The surface that this binder covered was mostly the open face of a beta sheet, with a short helix and a few loops at its rim. It belongs to CyaY, an iron-sulfur cluster assembly protein from Betaproteobacteria. The binder, an 81-residue miniprotein, laid two helices across it.

Target sequence: MNESEFLAVAVAVLDAIEVQVDRWYDEQDIDIEGERNGNVLTLSFEDRSQVVINTQAPMQEIWVASRSGGFHYRLQEDGSWFDSRNNKELADALSEIISEQANTGLRVSLS

Starting binder sequence: SSSSFASNAEEKSQLTEFAKQIIGQIEKQQKKVAAAEAALKKAGGDREERAKEVAKEKAVLELLKVFLEDALRMIEEIPDD

Backbone model:
Amino acid sequence: MNESEFLAVAVAVLDAIEVQVDRWYDEQDIDIEGERNGNVLTLSFEDRSQVVINTQAPMQEIWVASRSGGFHYRLQEDGSWFDSRNNKELADALSEIISEQANTGLRVSLS
Amino acid sequence: SSSSFASNAEEKSQLTEFAKQIIGQIEKQQKKVAAAEAALKKAGGDREERAKEVAKEKAVLELLKVFLEDALRMIEEIPDD
């Protein structure tokens, strides 16, 4: 996959997260603020914690940093994003991180 | 020899490029922190809200530094070819 193709796929992931954050606010009154700057999406929580989601085209990865640390998810042939060091898929990992920092059960869905 | 496999030098180059991108992101975030601090200096009745914004922007800066530390550590851990 070339860089332009990777960036299109990775941008779609960031867009999907932004859409879901907006829906959680609109439908469930959950106070998470998303801010997009190019290939970086920052989520800010009511408890002042943050999650930063960054795309890494040369390695074909999405990197996530939160108060629990930094984790790296590689794009797989089946379209999933997998952290082989921690045996974690990106949507599952984000669901756990966001649920903890929002203090409520939330599910991230990535196609 | 064959060039069919990515070399350690190639992997280091890819991570170095990403580290440079992260440095650019850090520089932009430092400007956001400075702007938030300037707004706090000018604050009247909204001082608490401006202080919360400074804290938020500083926390984001620290998370960008986590990415840089990871990238630099990975570069150092890759053996020479």
């Amino acid at each position: 996959m070339n860089e332009s193709e990777f960036l299109a796929v990775a941008v779609a992931v960031l867009d999907a997260i932004e859409v879901q954050v907006d829906r959680w606010y609109d439908e469930q009154d959950i106070d998470i603020e998303g801010e997009r700057n190019g290939n970086v999406l920052t989520l800010s929580f009511e408890d002042r914690s943050q999650v930063v989601i960054n795309t890494q085209a040369p390695m074909q990865e999405i990197w996530v940093a939160s108060r629990s640390g930094g984790f790296h998810y590689r794009l797989q042939e089946d379209g999933s994003w997998f952290d082989s060091r921690n045996n974690k898929e990106l949507a599952d990992a984000l669901s756990e991180i966001i649920s903890e920092q929002a203090n409520t059960g939330l599910r991230v869905s990535l196609s | 020899s064959s060039s069919s496999f990515a070399s350690n030098a190639e992997e280091k180059s890819q991570l170095t490029e990403f580290a440079k991108q992260i440095i650019g992101q850090i520089e932009k975030q430092q400007k956001k922190v400075a702007a938030a601090e300037a707004a706090l200096k000018k604050a009247g009745g909204d001082r608490e809200e401006r202080a919360k914004e400074v804290a938020k922007e500083k926390a984001v800066l620290e998370l960008l530094k986590v990415f840089l530390e990871d990238a630099l550590r990975m570069i150092e851990e890759i053996p020479d070819d």

Every structure and outcome here came from computer prediction, and none was tested experimentally. Each mutant was made from the running best, initially the starting design, and compared with it.

The first mutant changed M to N at position 74, in the binder's second helix, and was strongly disfavored by the calculation. The methionine had rested against the target's W63, whereas the mutant could not be placed on the target with confidence. Asparagine is shorter and polar, and probably made a poor cover for the tryptophan ring.

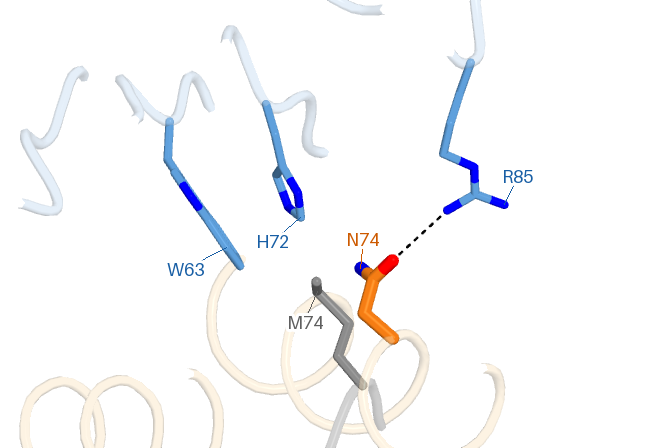
M to N at position 74 near the target's W63, H72 and R85, with the old side chain in gray, the new one in orange and target residues in blue. The close-ups each come from a single predicted structure, whose polar contacts are dashed; the text goes by what most predictions agree on, which may be fewer bonds.

Replacing F with L at position 67, in the same helix, gave a mutant far inferior by the score. The phenylalanine had lain across the target's V52, N54, W63, V64 and A65, and with leucine no reliable arrangement emerged. Both are hydrophobic, so the site seemed to need the size or flat shape of the ring as well.

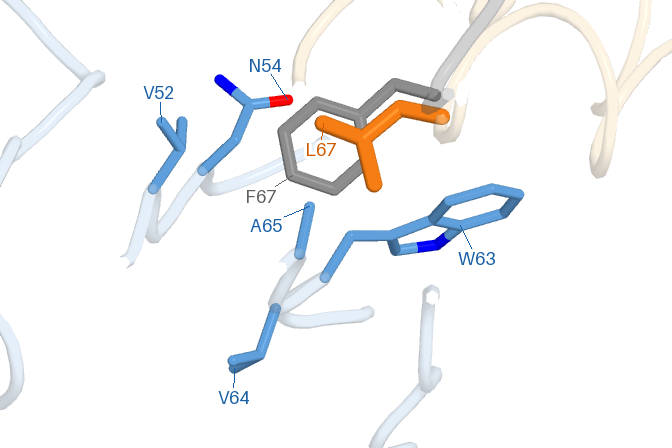
F to L at position 67, with the target's V52, N54, W63, V64 and A65.

E to H at position 11, in the first helix, was heavily disfavored by the calculation. Glutamate and histidine each only grazed the target's M59, so the contacts did not explain the drop.

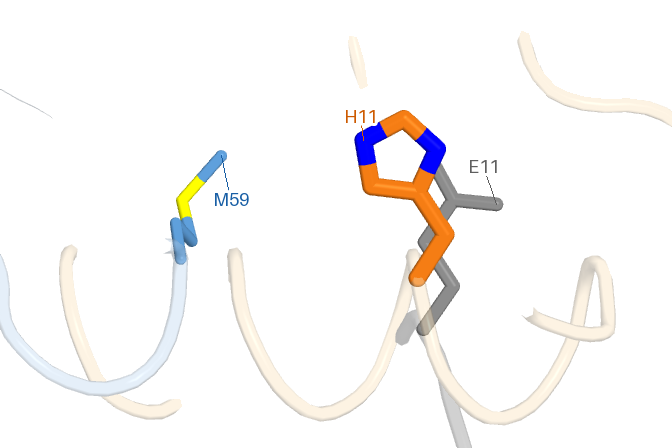
E to H at position 11, beside the target's M59.

The next mutant combined V to F at position 60, L to F at 63, V to I at 66 and D to S at 70. By the score it was much inferior, and its position on the target was uncertain. The binder's V60 had sat on the target's T42 and Q50, L63 on the target's Q50, V51, V52, A65 and S66, and V66 on its A65. The binder's D70 had touched the target's W63 and hydrogen-bonded to its H72. Two new rings may have crowded the sheet, but no replacement could be blamed individually.

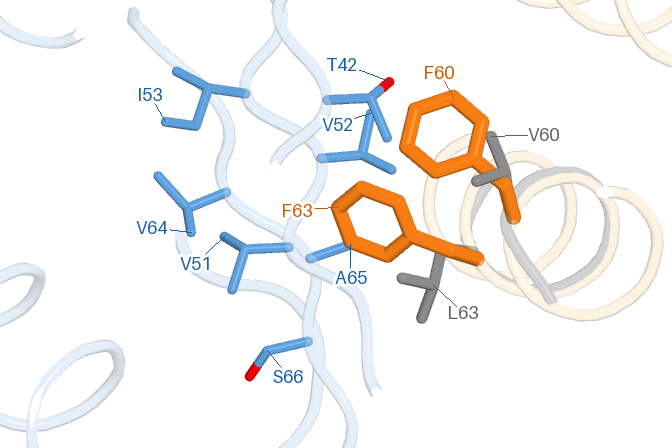
L to F at 63 and V to F at 60, laid onto the earlier design's pose, with target residues including T42, V52 and A65.

The calculation strongly disfavored a mutant with E to W at position 11, E to H at 57, V to I at 60 and L to E at 63. Although it removed the binder's E57 from near the target's like-charged E35, it yielded no dependable model of the complex. Glutamate at 63 was a plausible culprit among the four, since it put a charge where leucine had covered nonpolar side chains.

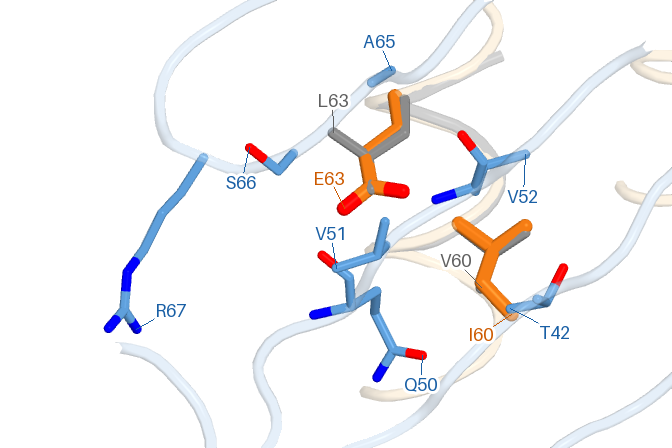
L to E at 63 and V to I at 60, laid onto the earlier design's pose, with target residues including T42, Q50 and V52.

Another mutant carried E to I at position 17, E to P at 57, L to I at 64 and D to K at 70, and came out far inferior by the score. I17 barely reached the target's P58, where glutamate had packed, while position 64 still only brushed the target's V52. K70 touched the target's W63, G70 and H72, but lacked the old hydrogen bond and brought a positive charge near its R85. The binder's F18 and A71 also lost contact with the target's N54 and W63, respectively. Repulsion may have contributed, as may the proline, which tends to disrupt a helix.

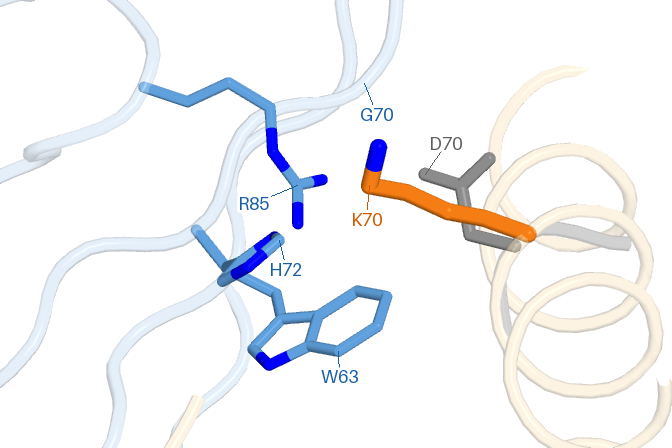
D to K at position 70, with the target's W63, G70, H72 and R85.

A to G at position 59, in the second helix, was favored by the calculation, and this mutant became the running best. Both residues made only glancing contact with the target's Q50. Losing a methyl group might have let the helix settle differently, but the contacts offered no clear reason.

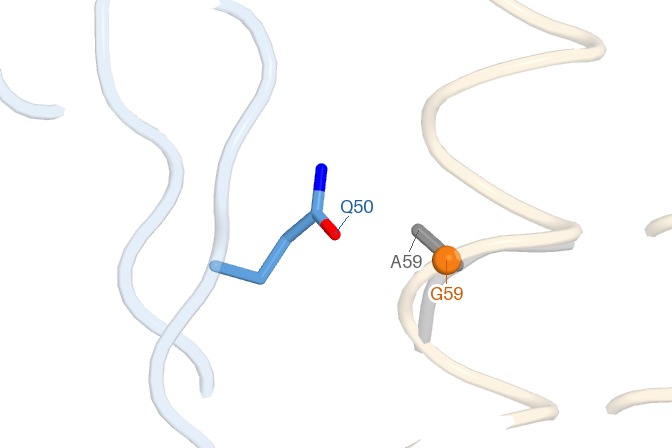
A to G at position 59, beside the target's Q50.

Three replacements in the first helix, E to R at position 11, L to E at 15 and F to Y at 18, made a mutant much inferior by the score. In the running best, E11 had packed against the target's M59, L15 against its M59 and W63, and F18 against its N54, Q56 and W63. The mutant had no trustworthy placement. Adding a charge and a hydroxyl to this largely hydrophobic cluster may have been costly, though the effects were not separated.

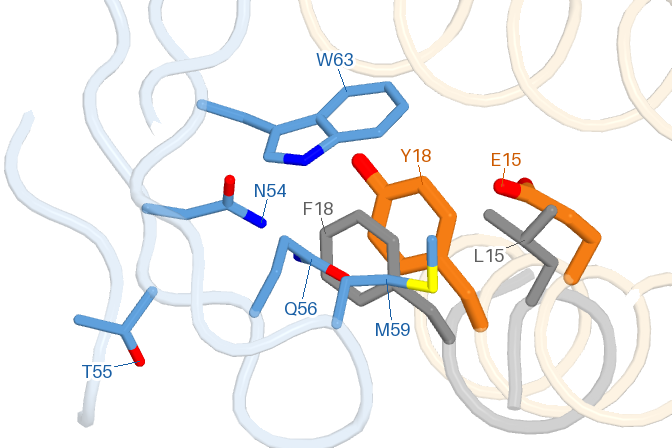
F to Y at 18 and L to E at 15, with target residues including N54, Q56, M59 and W63.

Together, Q to N at position 25, K to R at 52 and L to F at 64 proved superior by the score, and all three were carried forward. Where leucine had hardly reached the target's V52, F64 packed on both V40 and V52, and the binder's V60 gained contact with the target's T42. R52 leaned on the target's R48 despite their shared charge, and the shorter N25 gave up a hydrogen bond to the target's N54. Better coverage of the two valines was an appealing explanation, but the phenylalanine was never tested alone.

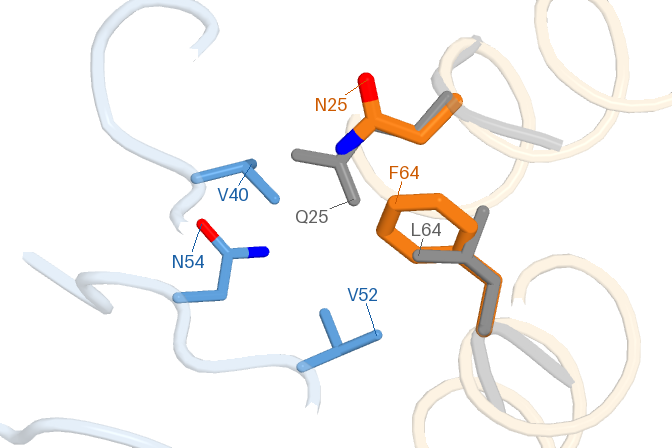
Q to N at 25 and L to F at 64, with the target's V40, V52 and N54.

F to Y at position 67 was sharply disfavored by the calculation. Tyrosine kept the ring's packing partners and added hydrogen bonds to the target's N54 and to the backbone of its V52 and W63. Meanwhile, the binder's F18 lost the target's N54, and V60 lost its T42. Accommodating the hydroxyl may have shifted both helices, a reminder that extra hydrogen bonds need not improve a design.

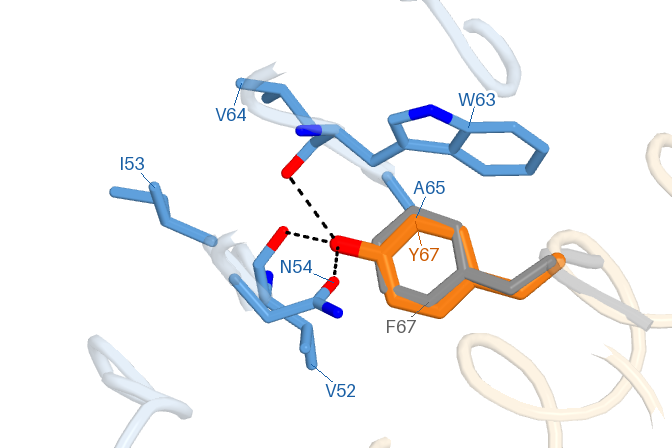
F to Y at position 67, with target residues including V52, N54 and W63.

Next came E to R at position 11, I to T at 22, V to I at 60 and I to T at 78. The calculation favored this mutant, making it the running best. R11 traded packing on the target's M59 for a salt bridge to its E61, although its R74 was also close. I60 kept valine's partners, the target's T42 and Q50, while positions 22 and 78 had no lasting target contact before or after.

Elsewhere, the binder's F18 exchanged the target's N54 for M59, Q21 gained a hydrogen bond to the target's Q56, and D70 lost its contacts with the target's H72. The salt bridge may have helped, but the credit belonged to the set. Both R11 and I60 had appeared in inferior mutants, so those results had not ruled them out.

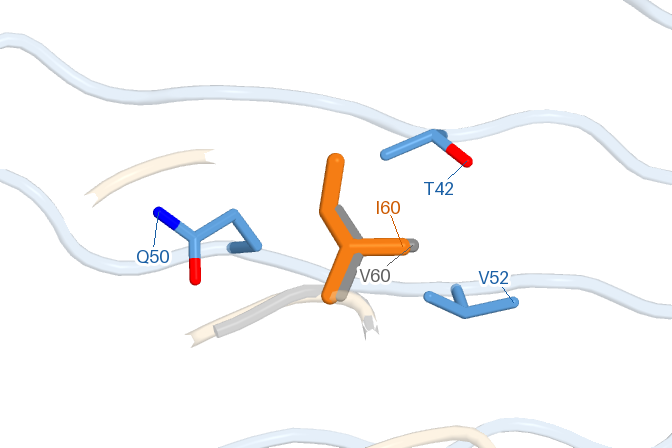
V to I at position 60, with the target's T42, Q50 and V52.

With E to D at position 53, the mutant was about level by the score and was not kept. Neither acid made steady contact with the target, so shortening this second-helix side chain probably mattered little.

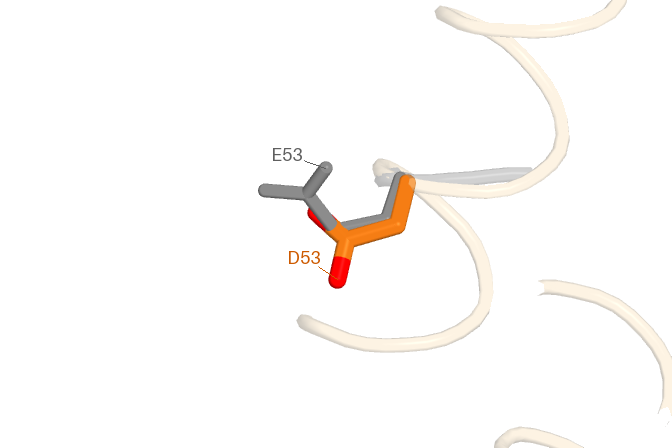
E to D at position 53, with no target residue close enough to draw.

Q to E at position 21 was neither favored nor disfavored by the calculation, and glutamine stayed. Glutamate preserved the hydrogen bond to the target's Q56 and added one to its N39. Such bonds compete with water, which may be why the addition brought no clear gain.

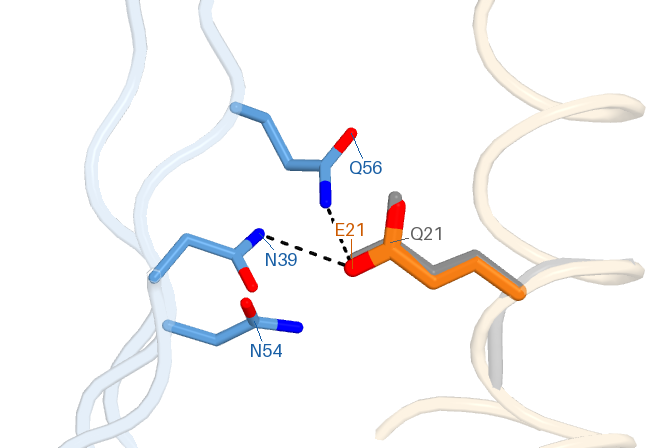
Q to E at position 21, with the target's N39, N54 and Q56.

A mutant with N to L at position 25, L to Q at 63 and F to V at 64 was far inferior by the score, with no convincing fit to the target. N25 had only skimmed the target's V40, but the binder's L63 and F64 had jointly covered the target's V52 and nearby residues. Making one polar and shrinking the other probably undermined that packing.

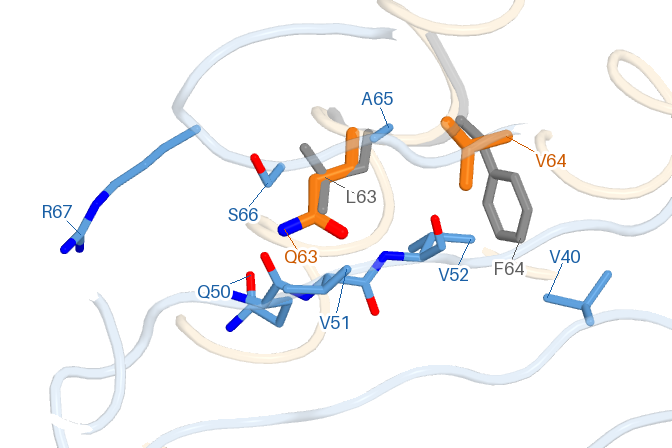
L to Q at 63 and F to V at 64, laid onto the earlier design's pose, with target residues including V40, Q50 and V52.

L to I at position 15, Q to Y at 21, G to F at 59 and F to E at 64 were strongly disfavored by the calculation as a group. The complex could not be modelled confidently. The replacements disturbed the residue lying on the target's M59 and W63, the hydrogen-bond partner of its Q56, the small residue by its Q50 and the ring on its V40 and V52. Charge against those valines was one likely cost among several.

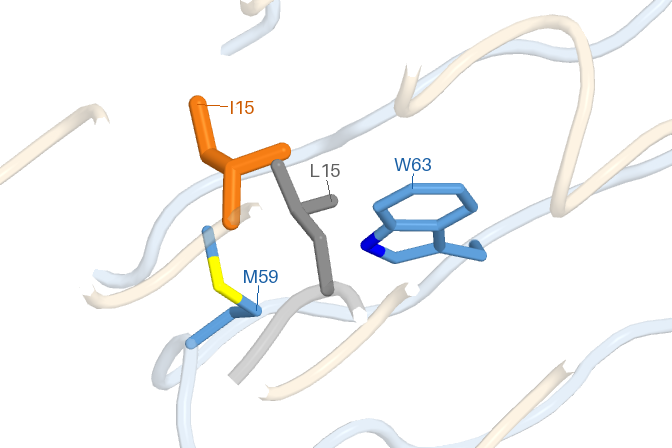
L to I at position 15, with the target's M59 and W63.

On its own, L to N at position 63 left the mutant much inferior by the score. Asparagine hydrogen-bonded to the backbone of the target's Q50 and still touched its V52 and A65, but no longer packed on Q50, V51 or S66. The new bond apparently could not make up for leucine's broad nonpolar contact, consistent with the poor showing of the mutants that had glutamate or glutamine here.

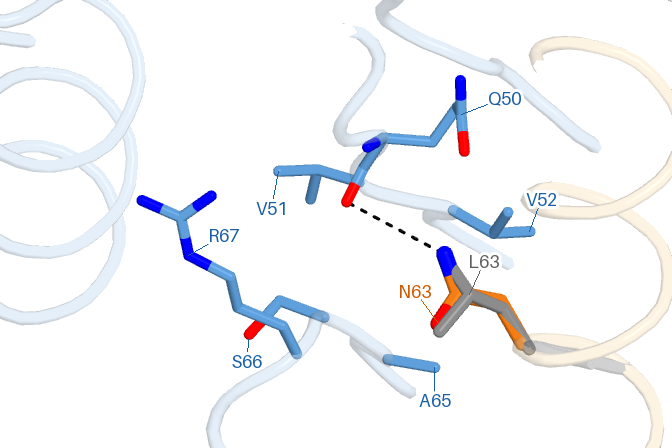
L to N at position 63, with target residues including Q50, V51, V52, A65 and S66.

The best design overall carried R11, T22, N25, R52, G59, I60, F64 and T78. It was far superior to the start by the score, and its interface was predicted with confidence.

Final binder sequence: SSSSFASNAERKSQLTEFAKQTIGNIEKQQKKVAAAEAALKKAGGDREERAREVAKEKGILELFKVFLEDALRMIEETPDD

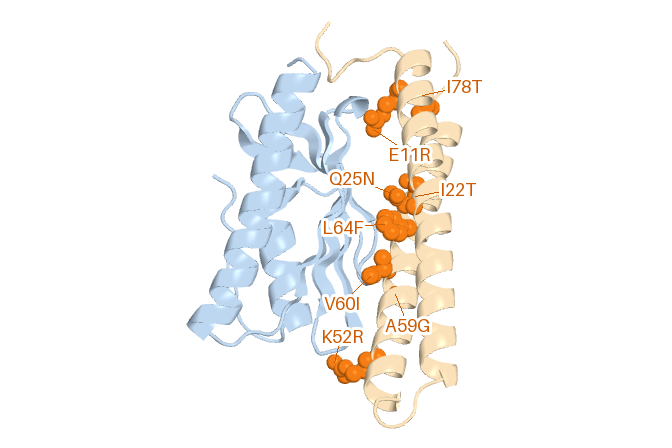
The final complex, with the target in pale blue, the binder in pale orange and side chains that differ from the start as orange spheres.

For this target, the predictions favored hydrophobic side chains fitted closely to the sheet around its V52, W63 and A65. The clearest preferences on the binder were phenylalanine at 67 over leucine or tyrosine, and leucine at 63 and methionine at 74 over asparagine. With less direct evidence, they favored L15 and F18 over the target's M59 and W63, F64 over its V40 and V52, and I60 over its T42 and Q50. At the margins, the preferred design had glycine at 59, an arginine at 11 paired with the target's E61, and a hydrogen-bonding side chain at 21 facing its Q56. The main things to avoid, by these predictions, were polar or charged groups in the hydrophobic center and hydrogen bonds gained at the expense of packing.